The site on this bacterial nuclear transport factor 2 family protein posed a problem of mixed chemistry. Its largely helical surface offered small nonpolar side chains, alanine, valine and proline, among arginines and acidic residues. A binder had to cover the former while accommodating the latter.

Target sequence: MIDQRRAEDYAREWVEAWNAHDLDRIMAHYDDDVVFTSPFVAEVTGGADGTIEGAASLRPYFTAALARSPDLHFADVSVLVGASSVCLLYRTVRGLRAAEVMVVDEGRVRRVYAHYAPAAGS

Starting minibinder, 70 residues: METMRELLIRLIKEEGLPNNELLVNAIIWVLEGRGYDQNAAPTPEQREEVEKIGLAIIRDQKAFLERQKR

In silico complex, binder last:
Amino acid sequence: MIDQRRAEDYAREWVEAWNAHDLDRIMAHYDDDVVFTSPFVAEVTGGADGTIEGAASLRPYFTAALARSPDLHFADVSVLVGASSVCLLYRTVRGLRAAEVMVVDEGRVRRVYAHYAPAAGS
Amino acid sequence: METMRELLIRLIKEEGLPNNELLVNAIIWVLEGRGYDQNAAPTPEQREEVEKIGLAIIRDQKAFLERQKR
């Protein structure tokens, strides 16, 4: 069972790492065997199912994301707690709304499903 | 003529890393945001920028992989 306060602490640490553009801090949240799925991954892989396997493969994707968006800043962060996962809700660049469902195992993210919607009021 | 994609593959090999399609695609993703075409041969001026951006990302990945082994 996931504790709300610990989930909020995790979300804060995760967002701070991204807002610092600190790849080492960002990657520290992820298990070496993480599986990461996002529609933006499909843009990099050229038509795959949008999934990256392993932290070693995930890092260059995150490097490229930061390089493409040097003004990247996540805002309005909140968290929803699931039975064995957390869902981080935030706004990314240009106000795009994001939801990331993260399966957490022994303090590290093992599986991610990222979702995006246009900015509210656009 | 060596395309931008072929150049990046060669740079990865020269840095001592194994073939890595995702690493190549990630760098291309950055460069396409700057208007480059992965299937075209860069001009000499473009090549300088492609190598600069590419090597920065390749060397970051190399350092990360070395830390994972420890």
């Amino acid at each position: 069972m996931i504790d709300q306060r610990r989930a909020e602490d995790y979300a804060r640490e995760w967002v701070e790492a991204w807002n610092a553009h600190d790849l080492d801090r960002i990657m520290a949240h992820y298990d070496d065997d993480v599986v990461f799925t996002s529609p933006f991954v499909a843009e990099v892989t050229g038509g795959a199912d949008g999934t990256i396997e392993g932290a070693a493969s995930l890092r260059p994707y995150f490097t490229a994301a930061l390089a493409r968006s040097p003004d990247l800043h996540f805002a309005d962060v909140s968290v929803l707690v699931g039975a064995s996962s957390v869902c981080l809700l935030y706004r990314t660049v240009r106000g795009l709304r994001a939801a990331e469902v993260m399966v957490v195992d022994e303090g590290r993210v093992r599986r991610v499903y990222a979702h995006y919607a246009p900015a509210a009021g656009s | 003529m060596e395309t931008m994609r072929e150049l990046l593959i060669r740079l990865i090999k020269e840095e001592g890393l194994p073939n890595n399609e995702l690493l190549v695609n990630a760098i291309i993703w950055v460069l396409e945001g700057r208007g480059y075409d992965q299937n075209a041969a860069p001009t000499p001026e473009q090549r300088e920028e492609v190598e600069k951006i590419g090597l920065a990302i390749i060397r970051d990945q190399k350092a990360f992989l070395e830390r994972q082994k420890r």

All structures and binding outcomes here were predicted by a model, not measured. The binder engaged through helices 2 and 3 and served as the first working design. Residues belong to the binder unless assigned to the target.

## Mutant 1: position 64

Phe64 to Leu replaced a helix 3 ring lying against target Ala55, Ala56 and Arg59. The mutant ranked far lower. It could not be placed reliably on the target, suggesting that leucine was a poor substitute for a broad aromatic face.

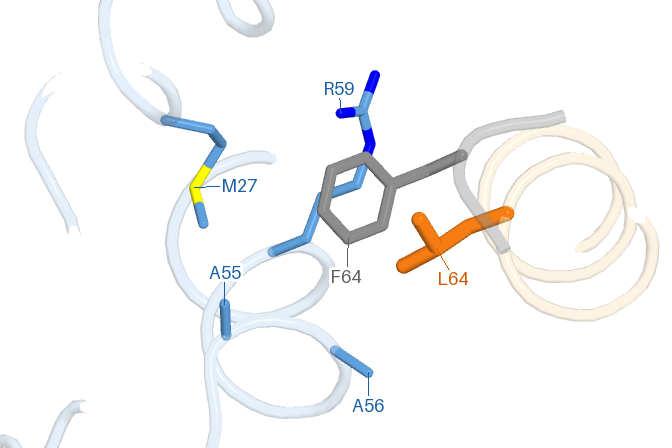
Phe64 to Leu, old side chain gray and new orange, with target Met27, Ala55, Ala56 and Arg59 in blue. Here and below, any dashes link polar atoms that lie close in one sampled model; the text goes by what most predictions agree on, which may be fewer bonds.

## Mutant 2: position 64

Phe64 to Tyr added a hydroxyl to the same ring. This was predicted to be neutral, and phenylalanine stayed. Tyrosine still met target Ala56 and Arg59, consistent with the ring being what mattered.

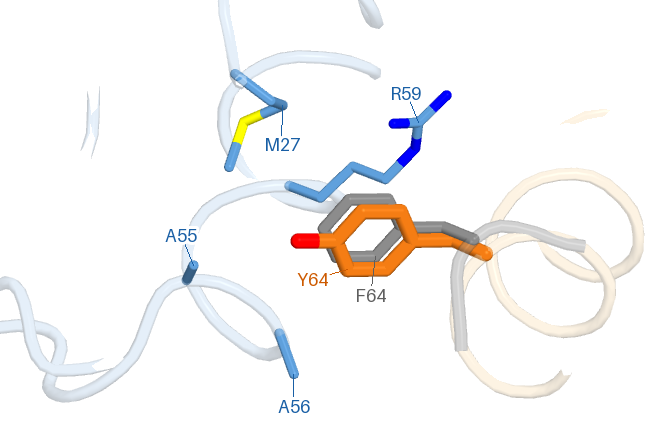
Phe64 to Tyr beside target Ala56 and Arg59.

## Mutant 3: positions 22, 23 and 26

Leu22 to Ile, Leu23 to Phe and Ala26 to Arg altered helix 2. Leu22 had touched target Ile52 and Ser57, while Ala26 and, marginally, Leu23 met target Pro60. The modelled interface deteriorated sharply, leaving no credible arrangement. Arginine may have been too large for the alanine's space, though its effect was not isolated.

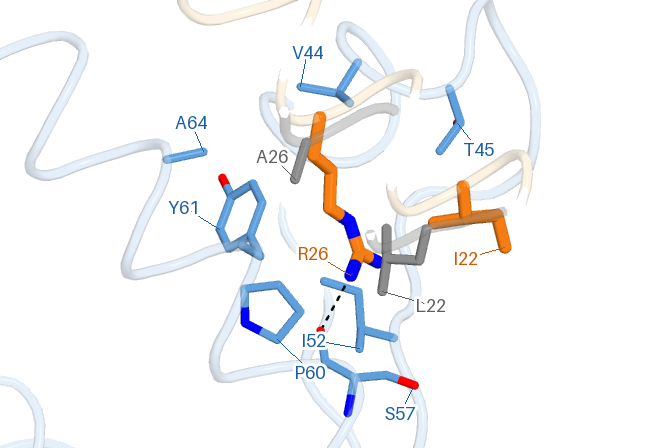
Ala26 to Arg and Leu22 to Ile with target Ile52, Ser57 and Pro60.

## Mutant 4: positions 65 and 67

In helix 3, Leu65 to Val shortened a residue grazing target Ala56, and Arg67 to Lys changed the salt-bridge partner of target Asp24. The pair was inferior by the score. Valine kept the faint contact, but lysine lost the bridge, so positive charge alone may not have sufficed.

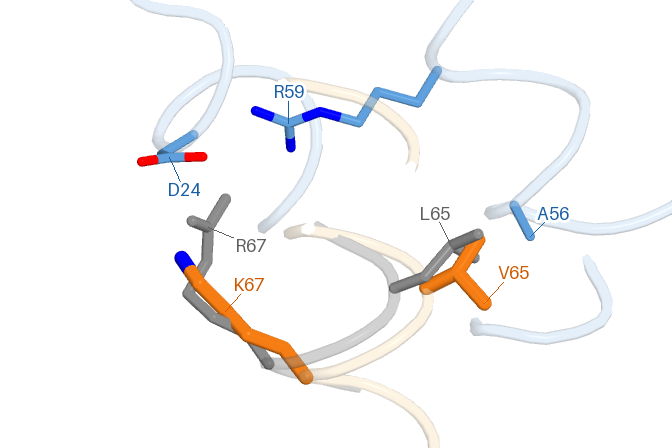
Arg67 to Lys and Leu65 to Val with target Asp24, Ala56 and Arg59.

## Mutant 5: position 26

Ala26 to Ser added a hydroxyl beside target Pro60. The ranking hardly moved, and alanine was retained. Serine, presumably small enough to fit, preserved the proline contact, which Leu23 now shared.

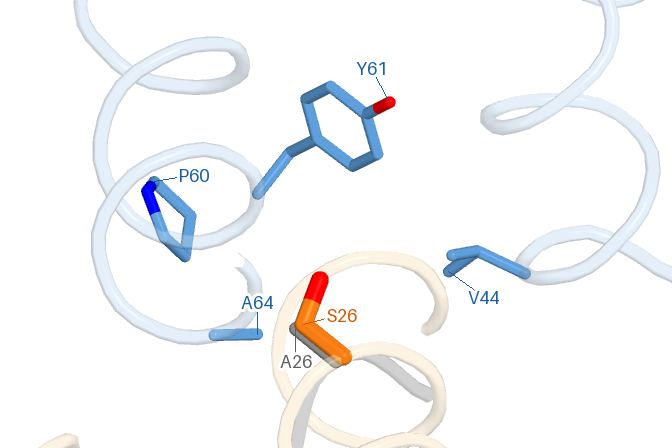
Ala26 to Ser near target Pro60 and Tyr61.

## Mutant 6: positions 25, 30 and 61

Asn25 to Glu, Val30 to Ile and Gln61 to Tyr came together. The two amides had hydrogen-bonded to the target backbone at Val44 and Ala56, respectively, and Val30 had covered target Ala64 and Ala67. The combination was predicted to be strongly deleterious. No dependable complex emerged to show why.

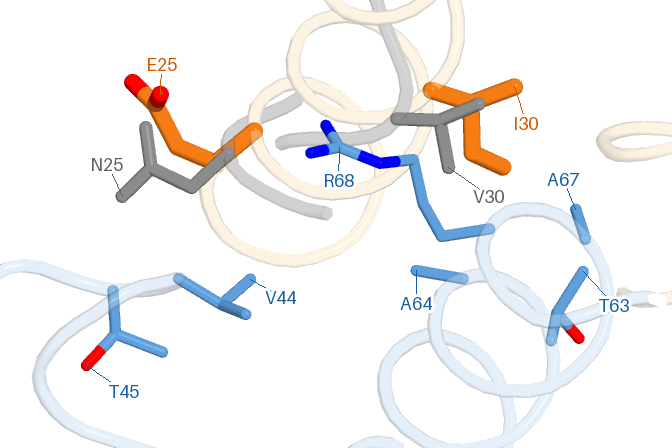
Val30 to Ile and Asn25 to Glu with target Val44, Ala64 and Ala67.

## Mutant 7: positions 25, 32 and 67

Asn25 to His, Glu32 to Met and Arg67 to His changed residues that respectively bonded to target Val44, brushed target Arg68 and paired with target Asp24. The mutant ranked much lower. His25 lay against target Thr45, while the other two made no lasting contact. Losing both hydrogen bond and salt bridge probably contributed.

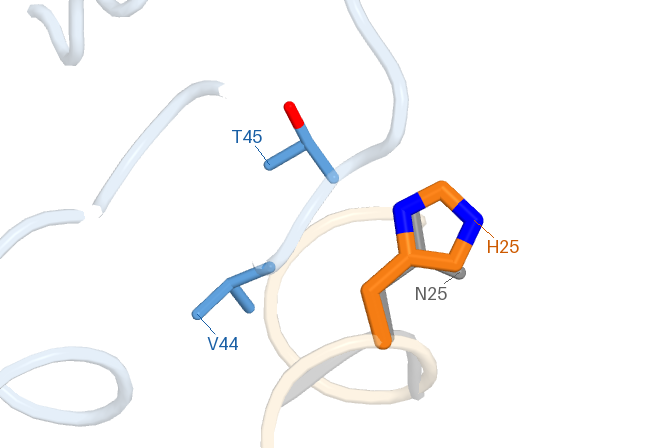
Asn25 to His beside target Val44 and Thr45.

## Mutant 8: position 25

Asn25 to Val removed the amide bonded to the backbone of target Val44. Predicted affinity was essentially unchanged, so asparagine remained. Valine nestled against target Val44 and Thr45, suggesting that nonpolar contact could stand in for the bond.

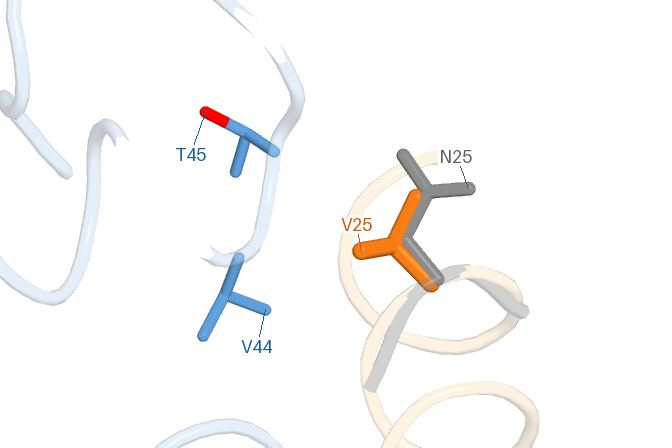
Asn25 to Val beside target Val44 and Thr45.

## Mutant 9: position 30

Val30 to Asp put a charge where valine had covered target Ala64 and Ala67. It was expected to reduce affinity. Aspartate reached only the first alanine, and although Gln68 gained a hydrogen bond to target Asp32, a carboxylate probably suited these methyl groups poorly.

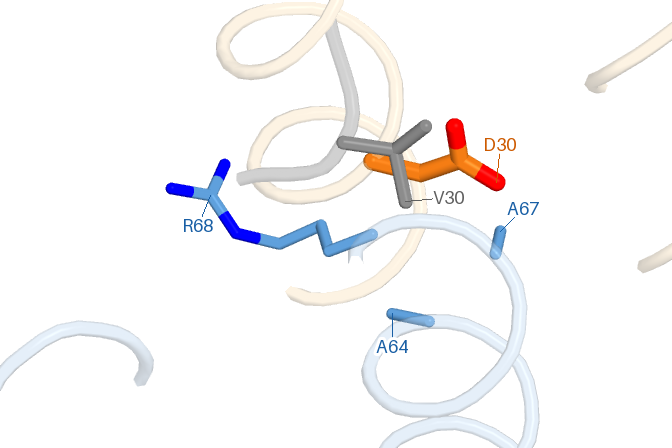
Val30 to Asp opposite target Ala64, Ala67 and Arg68.

## Mutant 10: position 60

Asp60 to Glu lengthened the helix 3 acid paired with target Arg59. The result was far inferior by the score. Glutamate kept the bridge and touched target Leu23 and Thr63, but approached target Asp24, while Ala26 left target Pro60. The extra reach plausibly brought repulsion and disturbed the fit.

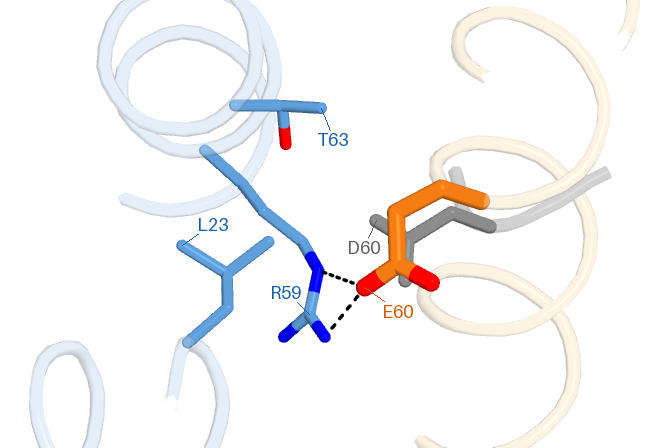
Asp60 to Glu among target Leu23, Arg59 and Thr63.

## Mutant 11: position 61

Gln61 to Leu replaced a helix 3 amide that bonded to the backbone of target Ala56 and touched target Pro60. The modelled interface improved, and this became the working design. Leucine covered both residues, apparently matching their nonpolar surface better. Leu23 replaced Ala26 against the proline, and Gln68 hydrogen-bonded to target Asp32.

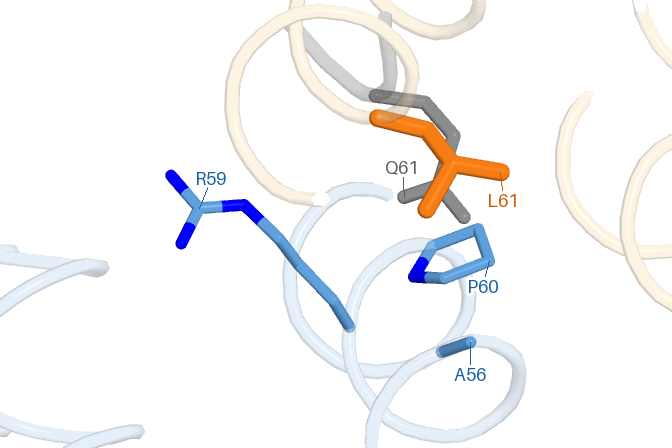
Gln61 to Leu with target Ala56, Arg59 and Pro60.

## Mutant 12: positions 32, 33 and 68

Glu32 to Thr and Gly33 to Ser changed residues skimming target Arg68, while Gln68 to Glu changed the partner of target Asp32. The set was predicted to be beneficial and was carried forward. Ser33 settled against target Arg68, Asn25 bonded to target Val44, and Trp29 gained packing with target Phe40 and a hydrogen bond to target Glu43. These gains may have outweighed placing Glu68 near another acid.

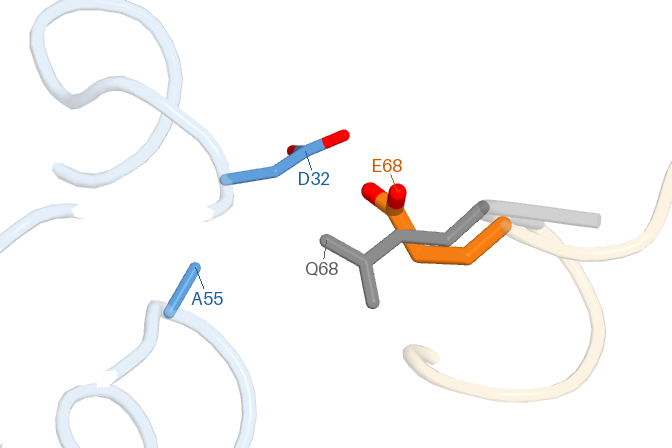
Gln68 to Glu near target Asp32 and Ala55.

## Mutant 13: positions 30, 33 and 60

Val30 to Phe, Ser33 to Tyr and Asp60 to Thr altered contacts with target Ala64, Ala67, Arg68 and Arg59. The mutant ranked far below the working design. Its placement was uncertain; crowding by two rings and removal of the bridging acid were both possible causes.

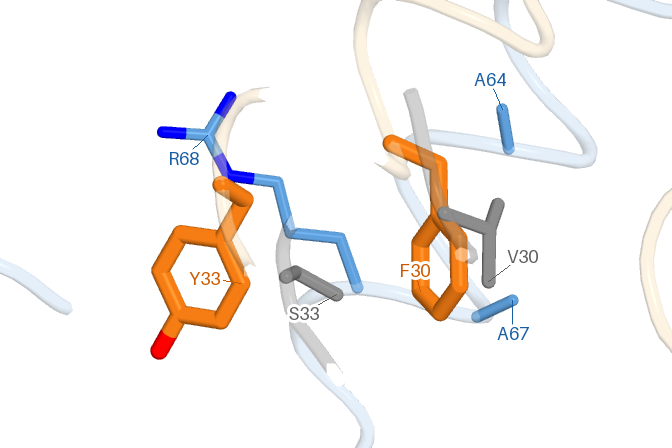
Val30 to Phe and Ser33 to Tyr with target Ala64, Ala67 and Arg68.

## Mutant 14: positions 23 and 61

Leu23 to Phe and Leu61 to Arg replaced two leucines resting on target Pro60. Together they were expected to reduce affinity greatly. Both kept that contact, and Arg61 bonded to the backbone of target Ala56, but Phe64 lost target Ala55. These modest shifts did not readily explain so large a drop.

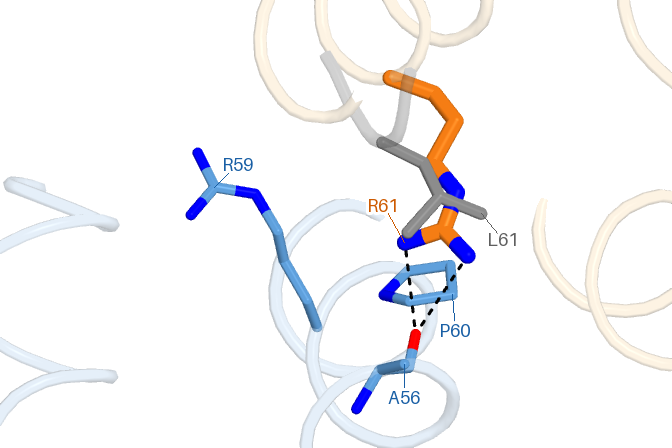
Leu61 to Arg with target Ala56, Arg59 and Pro60.

## Mutant 15: position 64

Phe64 to Tyr recurred, with the original ring now against target Met27, Ala55 and Arg59. It ranked about level and was not adopted. Tyrosine lost only the alanine contact, again suggesting that either ring could serve.

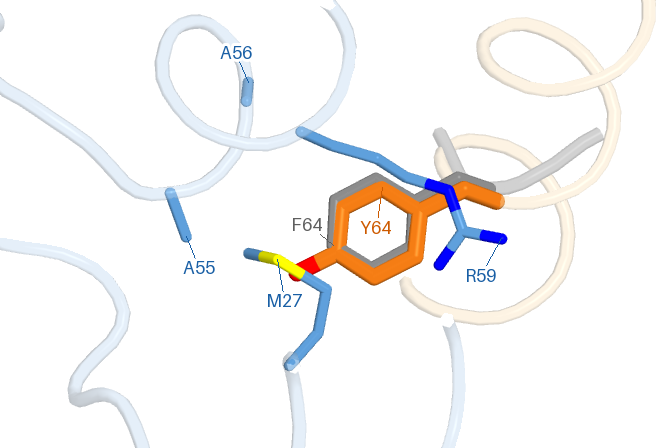
Phe64 to Tyr with target Met27, Ala55 and Arg59.

## Mutant 16: positions 22 and 68

Leu22 to Met changed the residue on target Ile52 and Ser57, and Glu68 to Lys reversed the charge beside target Asp32. The pair was expected to enhance affinity and entered the working design. Methionine additionally reached target Val44 and Tyr61, and lysine formed a salt bridge with the aspartate. Either gain could have offset the lost backbone hydrogen bonds of Asn25 and Arg34 and the departure of Trp29 from target Phe40.

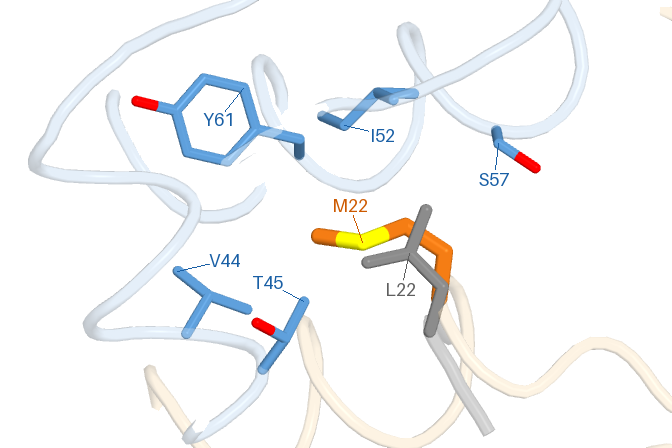
Leu22 to Met among target Val44, Ile52, Ser57 and Tyr61.

## Mutant 17: positions 32 and 57

Thr32 to Ala trimmed a residue brushing target Arg68, and Ile57 to Val trimmed one lying on target Thr63. The prediction was neutral, and neither was kept. Ala32 made no persistent contact, while valine held target Thr63 and added target Pro60, so little useful packing seemed lost.

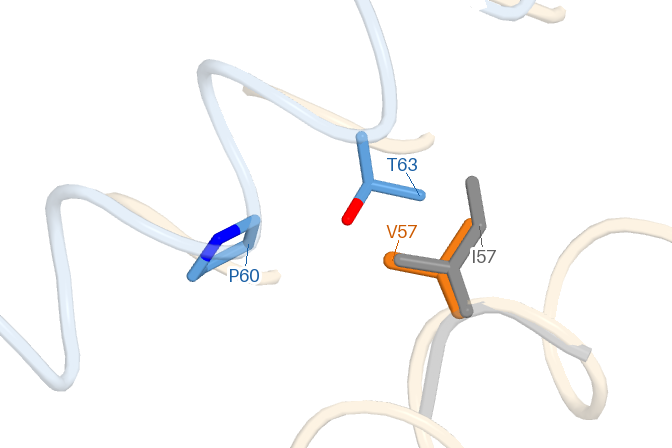
Ile57 to Val beside target Pro60 and Thr63.

## Mutant 18: positions 23, 34 and 67

Leu23 to Phe, Arg34 to Phe and Arg67 to Thr replaced residues that respectively covered target Pro60, grazed target Ala67 and bridged to target Asp24. The modelled interface deteriorated severely. Phe34 found target Ala64 and Arg68, but positions 23 and 67 disengaged, which probably cost more.

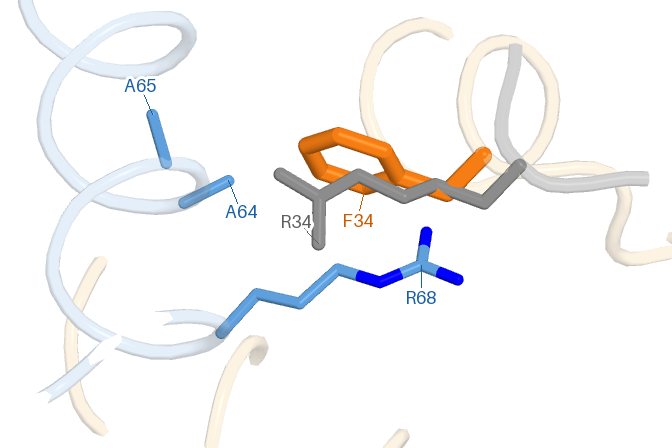
Arg34 to Phe near target Ala64 and Arg68, with the old binder superimposed on the new pose.

## What the predictions favored

The best design was mutant 16, which ranked far above the start and had a confidently modelled interface. It carried Leu22 to Met, Glu32 to Thr, Gly33 to Ser, Gln61 to Leu and Gln68 to Lys.

Final sequence: METMRELLIRLIKEEGLPNNEMLVNAIIWVLTSRGYDQNAAPTPEQREEVEKIGLAIIRDLKAFLERKKR

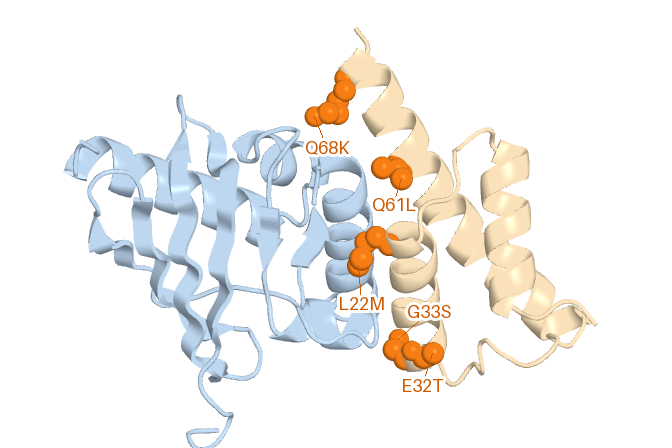
The final complex, target pale blue and binder pale orange, with side chains differing from the start as orange spheres.

On helix 2, the predictions favored nonpolar coverage: Met22 and the never-varied Trp29 against target Val44 and Tyr61, Val30 over the alanines, and Leu23 with a small residue at 26 against target Pro60. On helix 3, they favored leucine at 61, an aromatic ring at 64, and Asp60, Arg67 and Lys68 opposite target Arg59, Asp24 and Asp32, although Met22 and Lys68 were only tested together.

They disfavored aspartate at 30, the longer acid at 60 and leucine at 64. Every mutant that introduced Phe23 or replaced Arg67 also ranked lower, though always alongside other substitutions.